Mutating a minibinder against a DUF4432 family protein

The target is a DUF4432 family protein with this sequence: MPDQGTAAPARPTRIEFSSPDLTAVVEAEGARLSSLRLAGTDPATPSPTPDPGAGRELLLVTPWSGDTDGAWTMPVSSHEWHRRYPGGWHVLLPRSGDPVVIDGVEQPFHGEAAWRHWRLEAVEDGCDATVDLRTVPLRLTRRFRLDGDTLSVTQEVTSFGPVAVDFGWVEHPAFDGALFDGATLALGEEAPRAFVEPPATAFADLDSPVGTCTVEAPAIARRLTLDWDAAVFPRLQLWQERRGSAGFPWWGSVDAVGIEPASQPFDFGGDRLGALTVAPGETLSSTLSLTVRRMPAV

The starting minibinder has this sequence: MSIEEEKEALIEYVSGLSDDEALEILDEIDEELREANIEVFIAMQKKGMDNEELYEIKEEIRERLRFVRQLRSYVRYLKKLREQ

Predicted starting complex, target first:
């Protein structure tokens, strides 16, 4: 029976979608990918070798990510961001870093996009998310898709203002740090590097003209490959938070690795938002892919 | 030297440069200040985001960043006018 004369359906606040290899969850707040989980073991199929990655959550989930107390507001400081940080994969736009005021407009810590309530729509094998920013005249459309062992995230940034808009763009996937025990990371064809030993905190803002990095993660018997458009993201920001932040507000409880394609250096600009530009009516588009494959046996 | 004396000295210095040279210098100072800001941020994470001494140091860095960025915007504006 067709619907008539009723209130519009409530907007979804989260969407879950799956492929045979992965299950993903996207939250309306920030269009944040809150979960990316490997498929579990099929109990009906015998397996001679345990799979240490089966059923594993790949993304960081902070201990307080489920807390519902407190107001959801734009963070006016790094302090507020850190107190409420849930983990997962955020988009940071129109900038990353400390709050700034540009042309009388306040930009929160890590930009407006992460703190907005986006409109979500479930689609086959994915989720579409859309928001119109208010601090800058940009429409963001994110399309999440699963295809087997690969997640792709395509974002379009469209200007609807009367003048060219400068902006920054950082993709901020934070992974569960335990996945990185014994792991290595290679940028393109560069020699692999190890991660820091916990407890430690480190941050590196790397020039990366090649749009790929590969993590060999023996803890889950997986190879993770992140691919991005190096013309949009000529940098990679590598955040290693291995339980080294011993003070307020984390008290050593966060274990994470952030592998973050970035359009400009961390905390760039204050007289401009970032290194990217869209002209009136123009759209800038980019796709990131994360592929999670079983490693060859030792 | 006080922060106000630092600001006055920087204005005087860049006033003696071409617009392109001034912009280059201001970009270099911005980069140095961003690096210092990252160092203080990491220290705050380790010792506590509510650490008052580190917060004051961070605010001093941020004030210098704001000034450098305002001055850079002004130099860009003057350059644009001169090119008309």

All structures and outcomes here come from computation, and none from experiment.

1. Does Q45R/G48R make a better or a worse binder? In the starting design, our first incumbent, Q45 hydrogen-bonds to target H82, and loop residue G48 only grazes target G247 and F248. A far worse binder is predicted. The variant cannot be placed reliably on the target, so its contacts are unknown. Two long, charged side chains may crowd this region, or the loop may need glycine's flexibility.

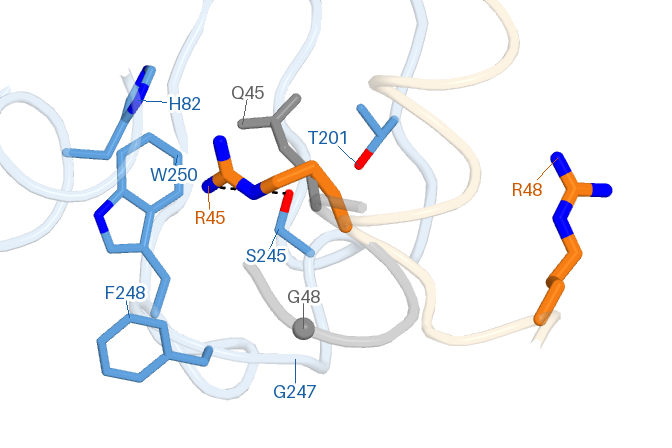
Q45R/G48R is shown with old side chains in gray, new ones in orange, and target residues, including H82, G247 and F248, in blue. In every panel, a dashed line is a polar contact in that particular model; the text follows the consensus of the predictions, so the two can differ.

2. Is K46S/M49F an improvement over the incumbent? Binder K46 hydrogen-bonds backbone to backbone with target G247. In the binder's loop, M49 does likewise with target F248 and rests against S78, F248 and P249. No, it is a predicted step backward. S46 bonds to target A246 instead, while F49 keeps its backbone bond but lies against target H79, H82 and P249. Binder R69 also loses its bond to target G269. The larger ring may shift how the loop sits.

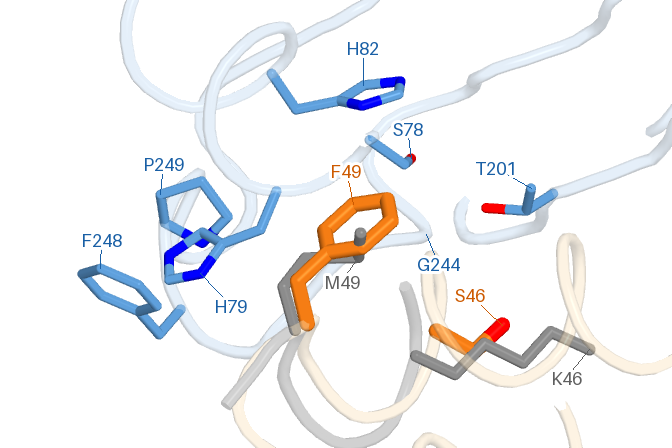
K46S/M49F appears with target S78, H79, H82, F248 and P249.

3. What does N37S/K58F do to affinity? Binder N37, on helix 2, hydrogen-bonds to target D98 and D267, and K58, on helix 3, forms a salt bridge with that same D98. It sharply reduces predicted affinity, and no dependable complex emerges. Phenylalanine cannot pair with a carboxylate, so the lost salt bridge is a plausible cause, though neither mutation is tested alone.

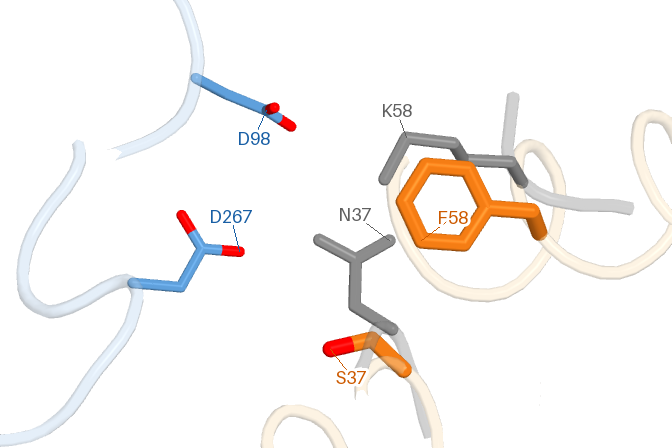
N37S/K58F is drawn beside target D98 and D267.

4. Does M49L/R69Y/Q70R help or harm binding? Binder M49 touches target S78, F248 and P249, and Q70 has no steady partner. R69, on helix 3, lies along target G269 to D271 and hydrogen-bonds to the backbone of D267 and G269, but sits near the target's positive R95. It helps, by prediction, and this variant becomes the incumbent. L49 keeps the backbone bond to target F248 and nestles against H82 and P249. Y69 meets target F268, G270 and R272, and R70 replaces binder R72 in bridging to target D271. Binder F41 moves from target H82 to F203 and F266. Less repulsion and better aromatic packing may both contribute.

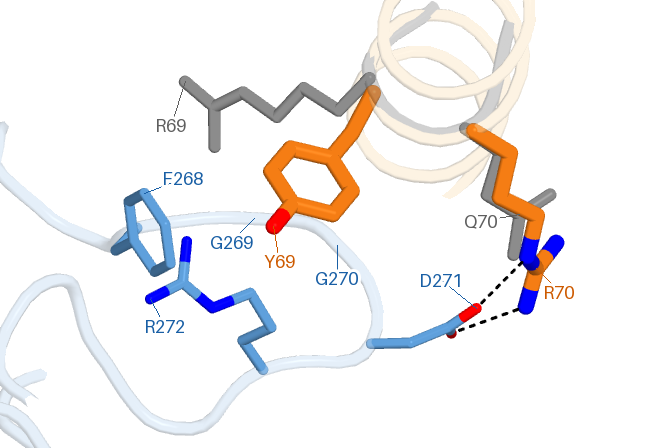
R69Y/Q70R is shown near target F268 to R272, with the old binder overlaid on the new pose.

5. Is R34L/R62K an upgrade? Binder R34 leans on target P265, while R62 both packs and forms a salt bridge with target D98, close to R95. No, it is a large predicted downgrade. L34 still touches target P265, and K62 keeps the salt bridge but loses the packing. Arginine's broad, flat tip may suit target D98 better, but so small a change in contacts hardly explains the size of the drop.

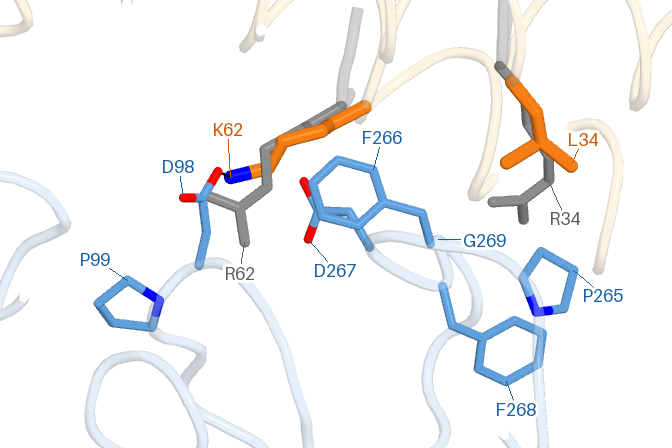
R34L/R62K appears with target D98, P99 and P265 to G269.

6. Does N37S/I42V turn this into a better or a worse binder? On helix 2, N37 now hydrogen-bonds only to target D267, and I42 rests on target A202 and F203. A better binder is predicted, and both mutations carry forward. S37 keeps the hydrogen bond and also presses against target D267, as does binder L65. V42 settles on target T201 and A202. Smaller side chains may let the helix seat more snugly. Since serine is tolerated here, K58F looks the likelier culprit in variant 3.

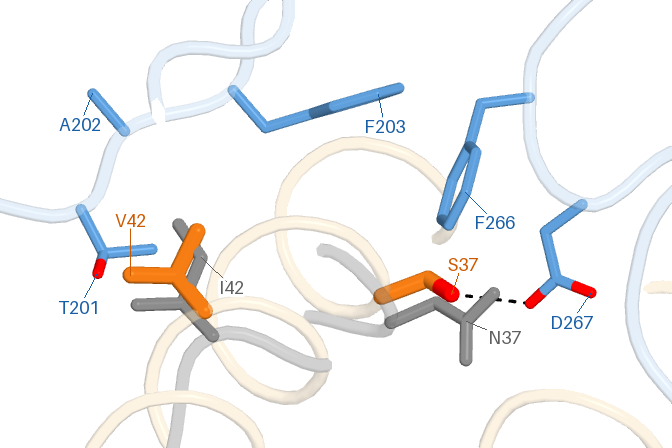
N37S/I42V is drawn with target T201, A202, F203, F266 and D267.

7. Does R34K/Q45K/Y69L improve on the incumbent? Binder R34 now touches target P265 and forms a salt bridge with D205, near the positive R235. Q45 has a backbone hydrogen bond with target S245, and Y69 covers target G269, G270 and R272. No, it is a long step backward in predicted binding, with no trustworthy placement on the target. Losing tyrosine's flat face or adding charge at binder position 45 could be responsible, but the effects cannot be separated.

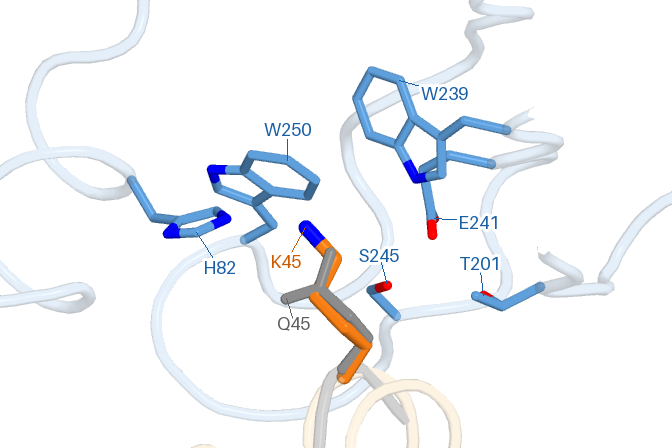
Q45K is overlaid on the earlier design's pose, near target H82, W239, E241 and S245.

8. What happens to affinity with L49I/R62V? Binder L49 fits against target H79, H82 and P249, with backbone hydrogen bonds to H79 and F248. R62 holds its salt bridge and packing with target D98. Predicted affinity falls steeply, and the bound arrangement is uncertain. Valine cannot form that salt bridge, and isoleucine, which branches close to the backbone, may distort the binder's loop.

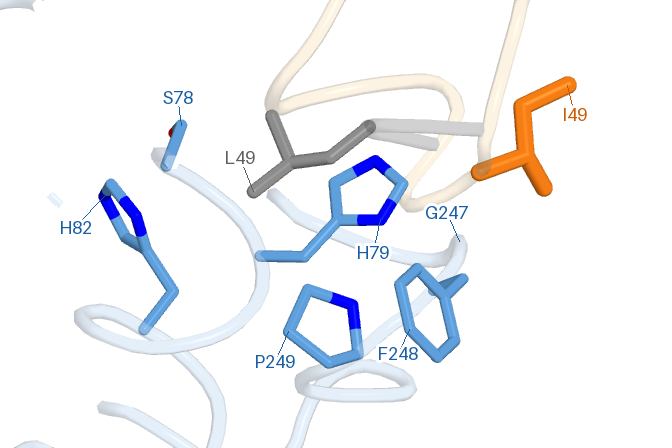
L49I is overlaid on the earlier design's pose, beside target H79, H82, F248 and P249.

9. Does Q45R/G48I/R70Y help or harm? Binder Q45 has its backbone bond with target S245, G48 brushes target G247 and F248, and R70 pairs with target D271. It harms predicted binding. R45 gains a salt bridge to target E241, hydrogen bonds to H82 and S245, and packing against T201 and W250. However, I48 hardly reaches the target, and Y70 touches target G270 and D271 with no charge to offer. Binder K46 loses its backbone bonds to target A246 and G247, and L49 loses its bond to target H79. These losses may outweigh what R45 adds.

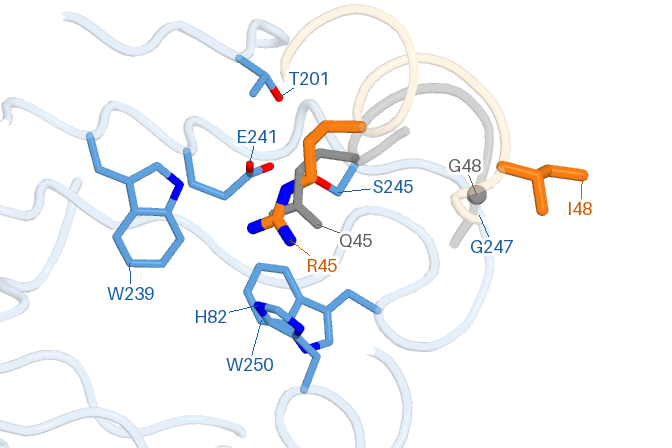
Q45R/G48I appears with target H82, T201, E241, S245, G247 and W250.

10. Is R34Y/L65P an upgrade? Binder R34 contacts target D205 and P265, and L65, on helix 3, lies against target D267. No, it is a severe predicted downgrade, and no convincing complex is found. Proline lacks the backbone NH needed within a helix, so it probably disturbs helix 3. The tyrosine's part is unclear.

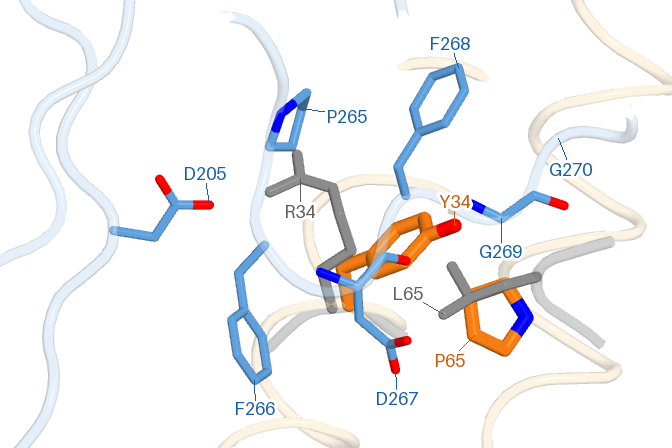
R34Y/L65P is overlaid on the earlier design's pose, near target D205 and P265 to G270.

11. Does R34L/L65K give a better or a worse binder? Binder R34 bridges to target D205 and touches P265, with R235 nearby, while L65 sets a nonpolar side chain against the target's charged D267. The prediction is a better binder, which becomes the incumbent. L34 packs against target P265 and F266. K65 forms a salt bridge with target D267, hydrogen-bonds to the backbone of F266 and D267, and touches G269. Binder S37 and F41 also reach target F266 and W239, respectively. Lysine seems well matched to this acidic loop. R34L also appears in variant 5, which suggests that its companion mutation or the surrounding design decides the result.

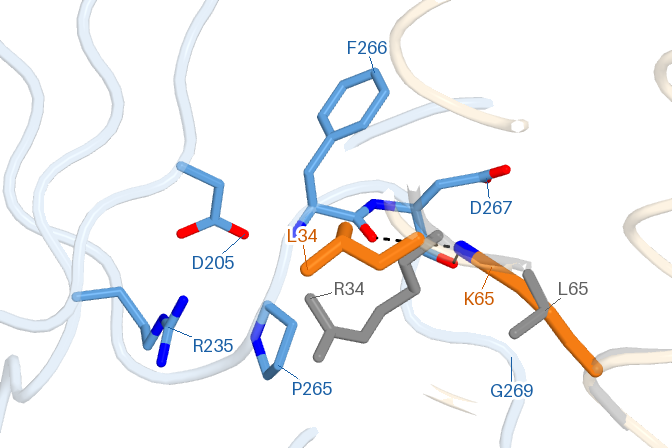
R34L/L65K is drawn with target D205, R235, P265, F266, D267 and G269.

12. Is I38W/D50V an improvement over the incumbent? Binder I38, on helix 2, sits against target F203 and F266, and loop residue D50 touches target F248. No, predicted binding takes a large step backward, and the variant finds no reliable position. Tryptophan may be too bulky for the space beside those rings, although replacing the loop's aspartate could also matter.

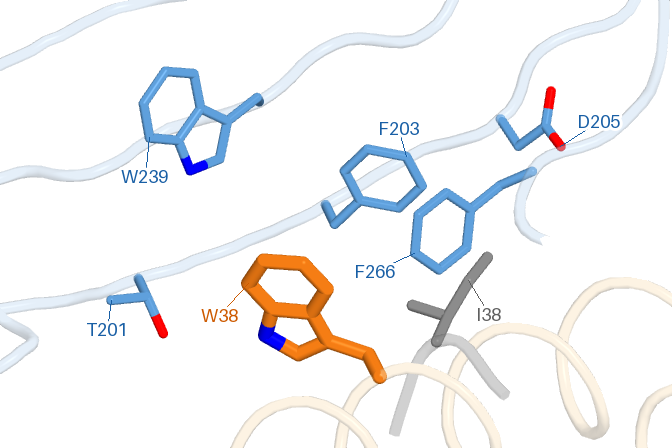
I38W appears among target T201, F203, D205, W239 and F266.

13. What does L49M/R70K do to affinity? Binder L49 rests on target H82 and P249, with backbone bonds to H79 and F248, and R70 bridges to target D271. It reduces predicted affinity. K70 keeps the salt bridge, and M49 retains most of leucine's contacts, trading the bond with target H79 for packing against it. The contacts explain little here, though methionine's greater flexibility may carry a cost.

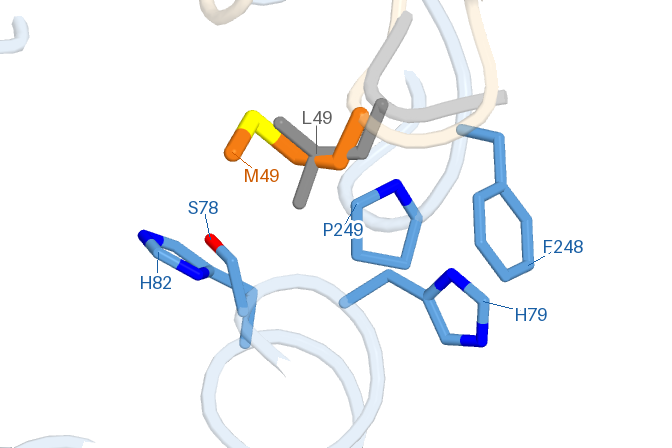
L49M is drawn beside target S78, H79, H82, F248 and P249.

14. Does I38Y/Q45T/D50L help or harm binding? Binder I38 meets target F203 and F266, Q45 touches target T201 and hydrogen-bonds to S245, and D50 lies against target F248. It greatly harms predicted binding, leaving no credible pose to inspect. As in variant 12, a large ring at binder position 38 arrives with a nonpolar residue at 50. Either could be at fault, as could the shorter side chain at 45.

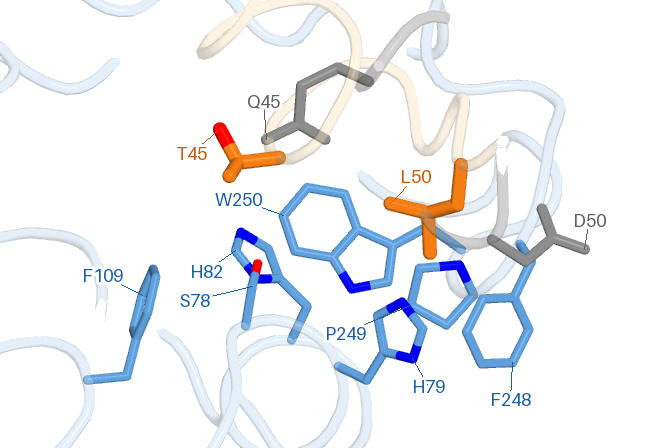
Q45T/D50L is overlaid on the earlier design's pose, near target H82, F248, P249 and W250.

The best design overall is variant 11, which carries R34L/N37S/I42V/M49L/L65K/R69Y/Q70R and is predicted to bind far better than the starting design, with a confidently modelled interface. Its sequence is: MSIEEEKEALIEYVSGLSDDEALEILDEIDEELLEASIEVFVAMQKKGLDNEELYEIKEEIRERKRFVYRLRSYVRYLKKLREQ

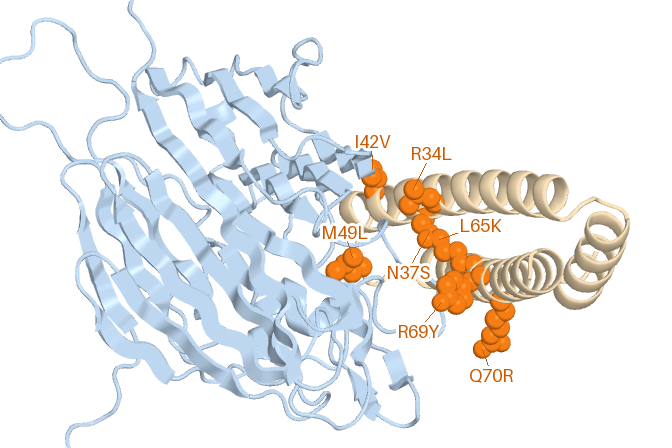
The whole final complex shows the target in pale blue, the binder in pale orange, and side chains that differ from the start as orange spheres.

What does this target want from a binder? The mutations come in groups, so preferences at single positions are inferences. On helix 2, the predictions favor a nonpolar face, with binder L34, I38, F41 and V42 covering target T201 to F203, W239, P265 and F266. Beside them, a small polar S37 bonds to target D267, and a neutral Q45 bonds to target S245. Around the binder's loop, they favor leucine at 49 against target H82 and P249, along with backbone bonds from K46 and L49 to target G247 and F248.

On helix 3, the predictions favor positive side chains facing the target's aspartates: binder K58, K65 and R70 pair with target D98, D267 and D271, respectively. Binder position 69 seems better served by a neutral tyrosine over target G270 than by an arginine near target R95. Binder R62 is not among the final contacts, yet both variants that replace it fare far worse.

The predictions disfavor variants with large rings at binder position 38 or 49, positive charge at 45, proline within helix 3, replacements for G48 or D50, or uncharged residues in place of those that pair with target D98 and D271.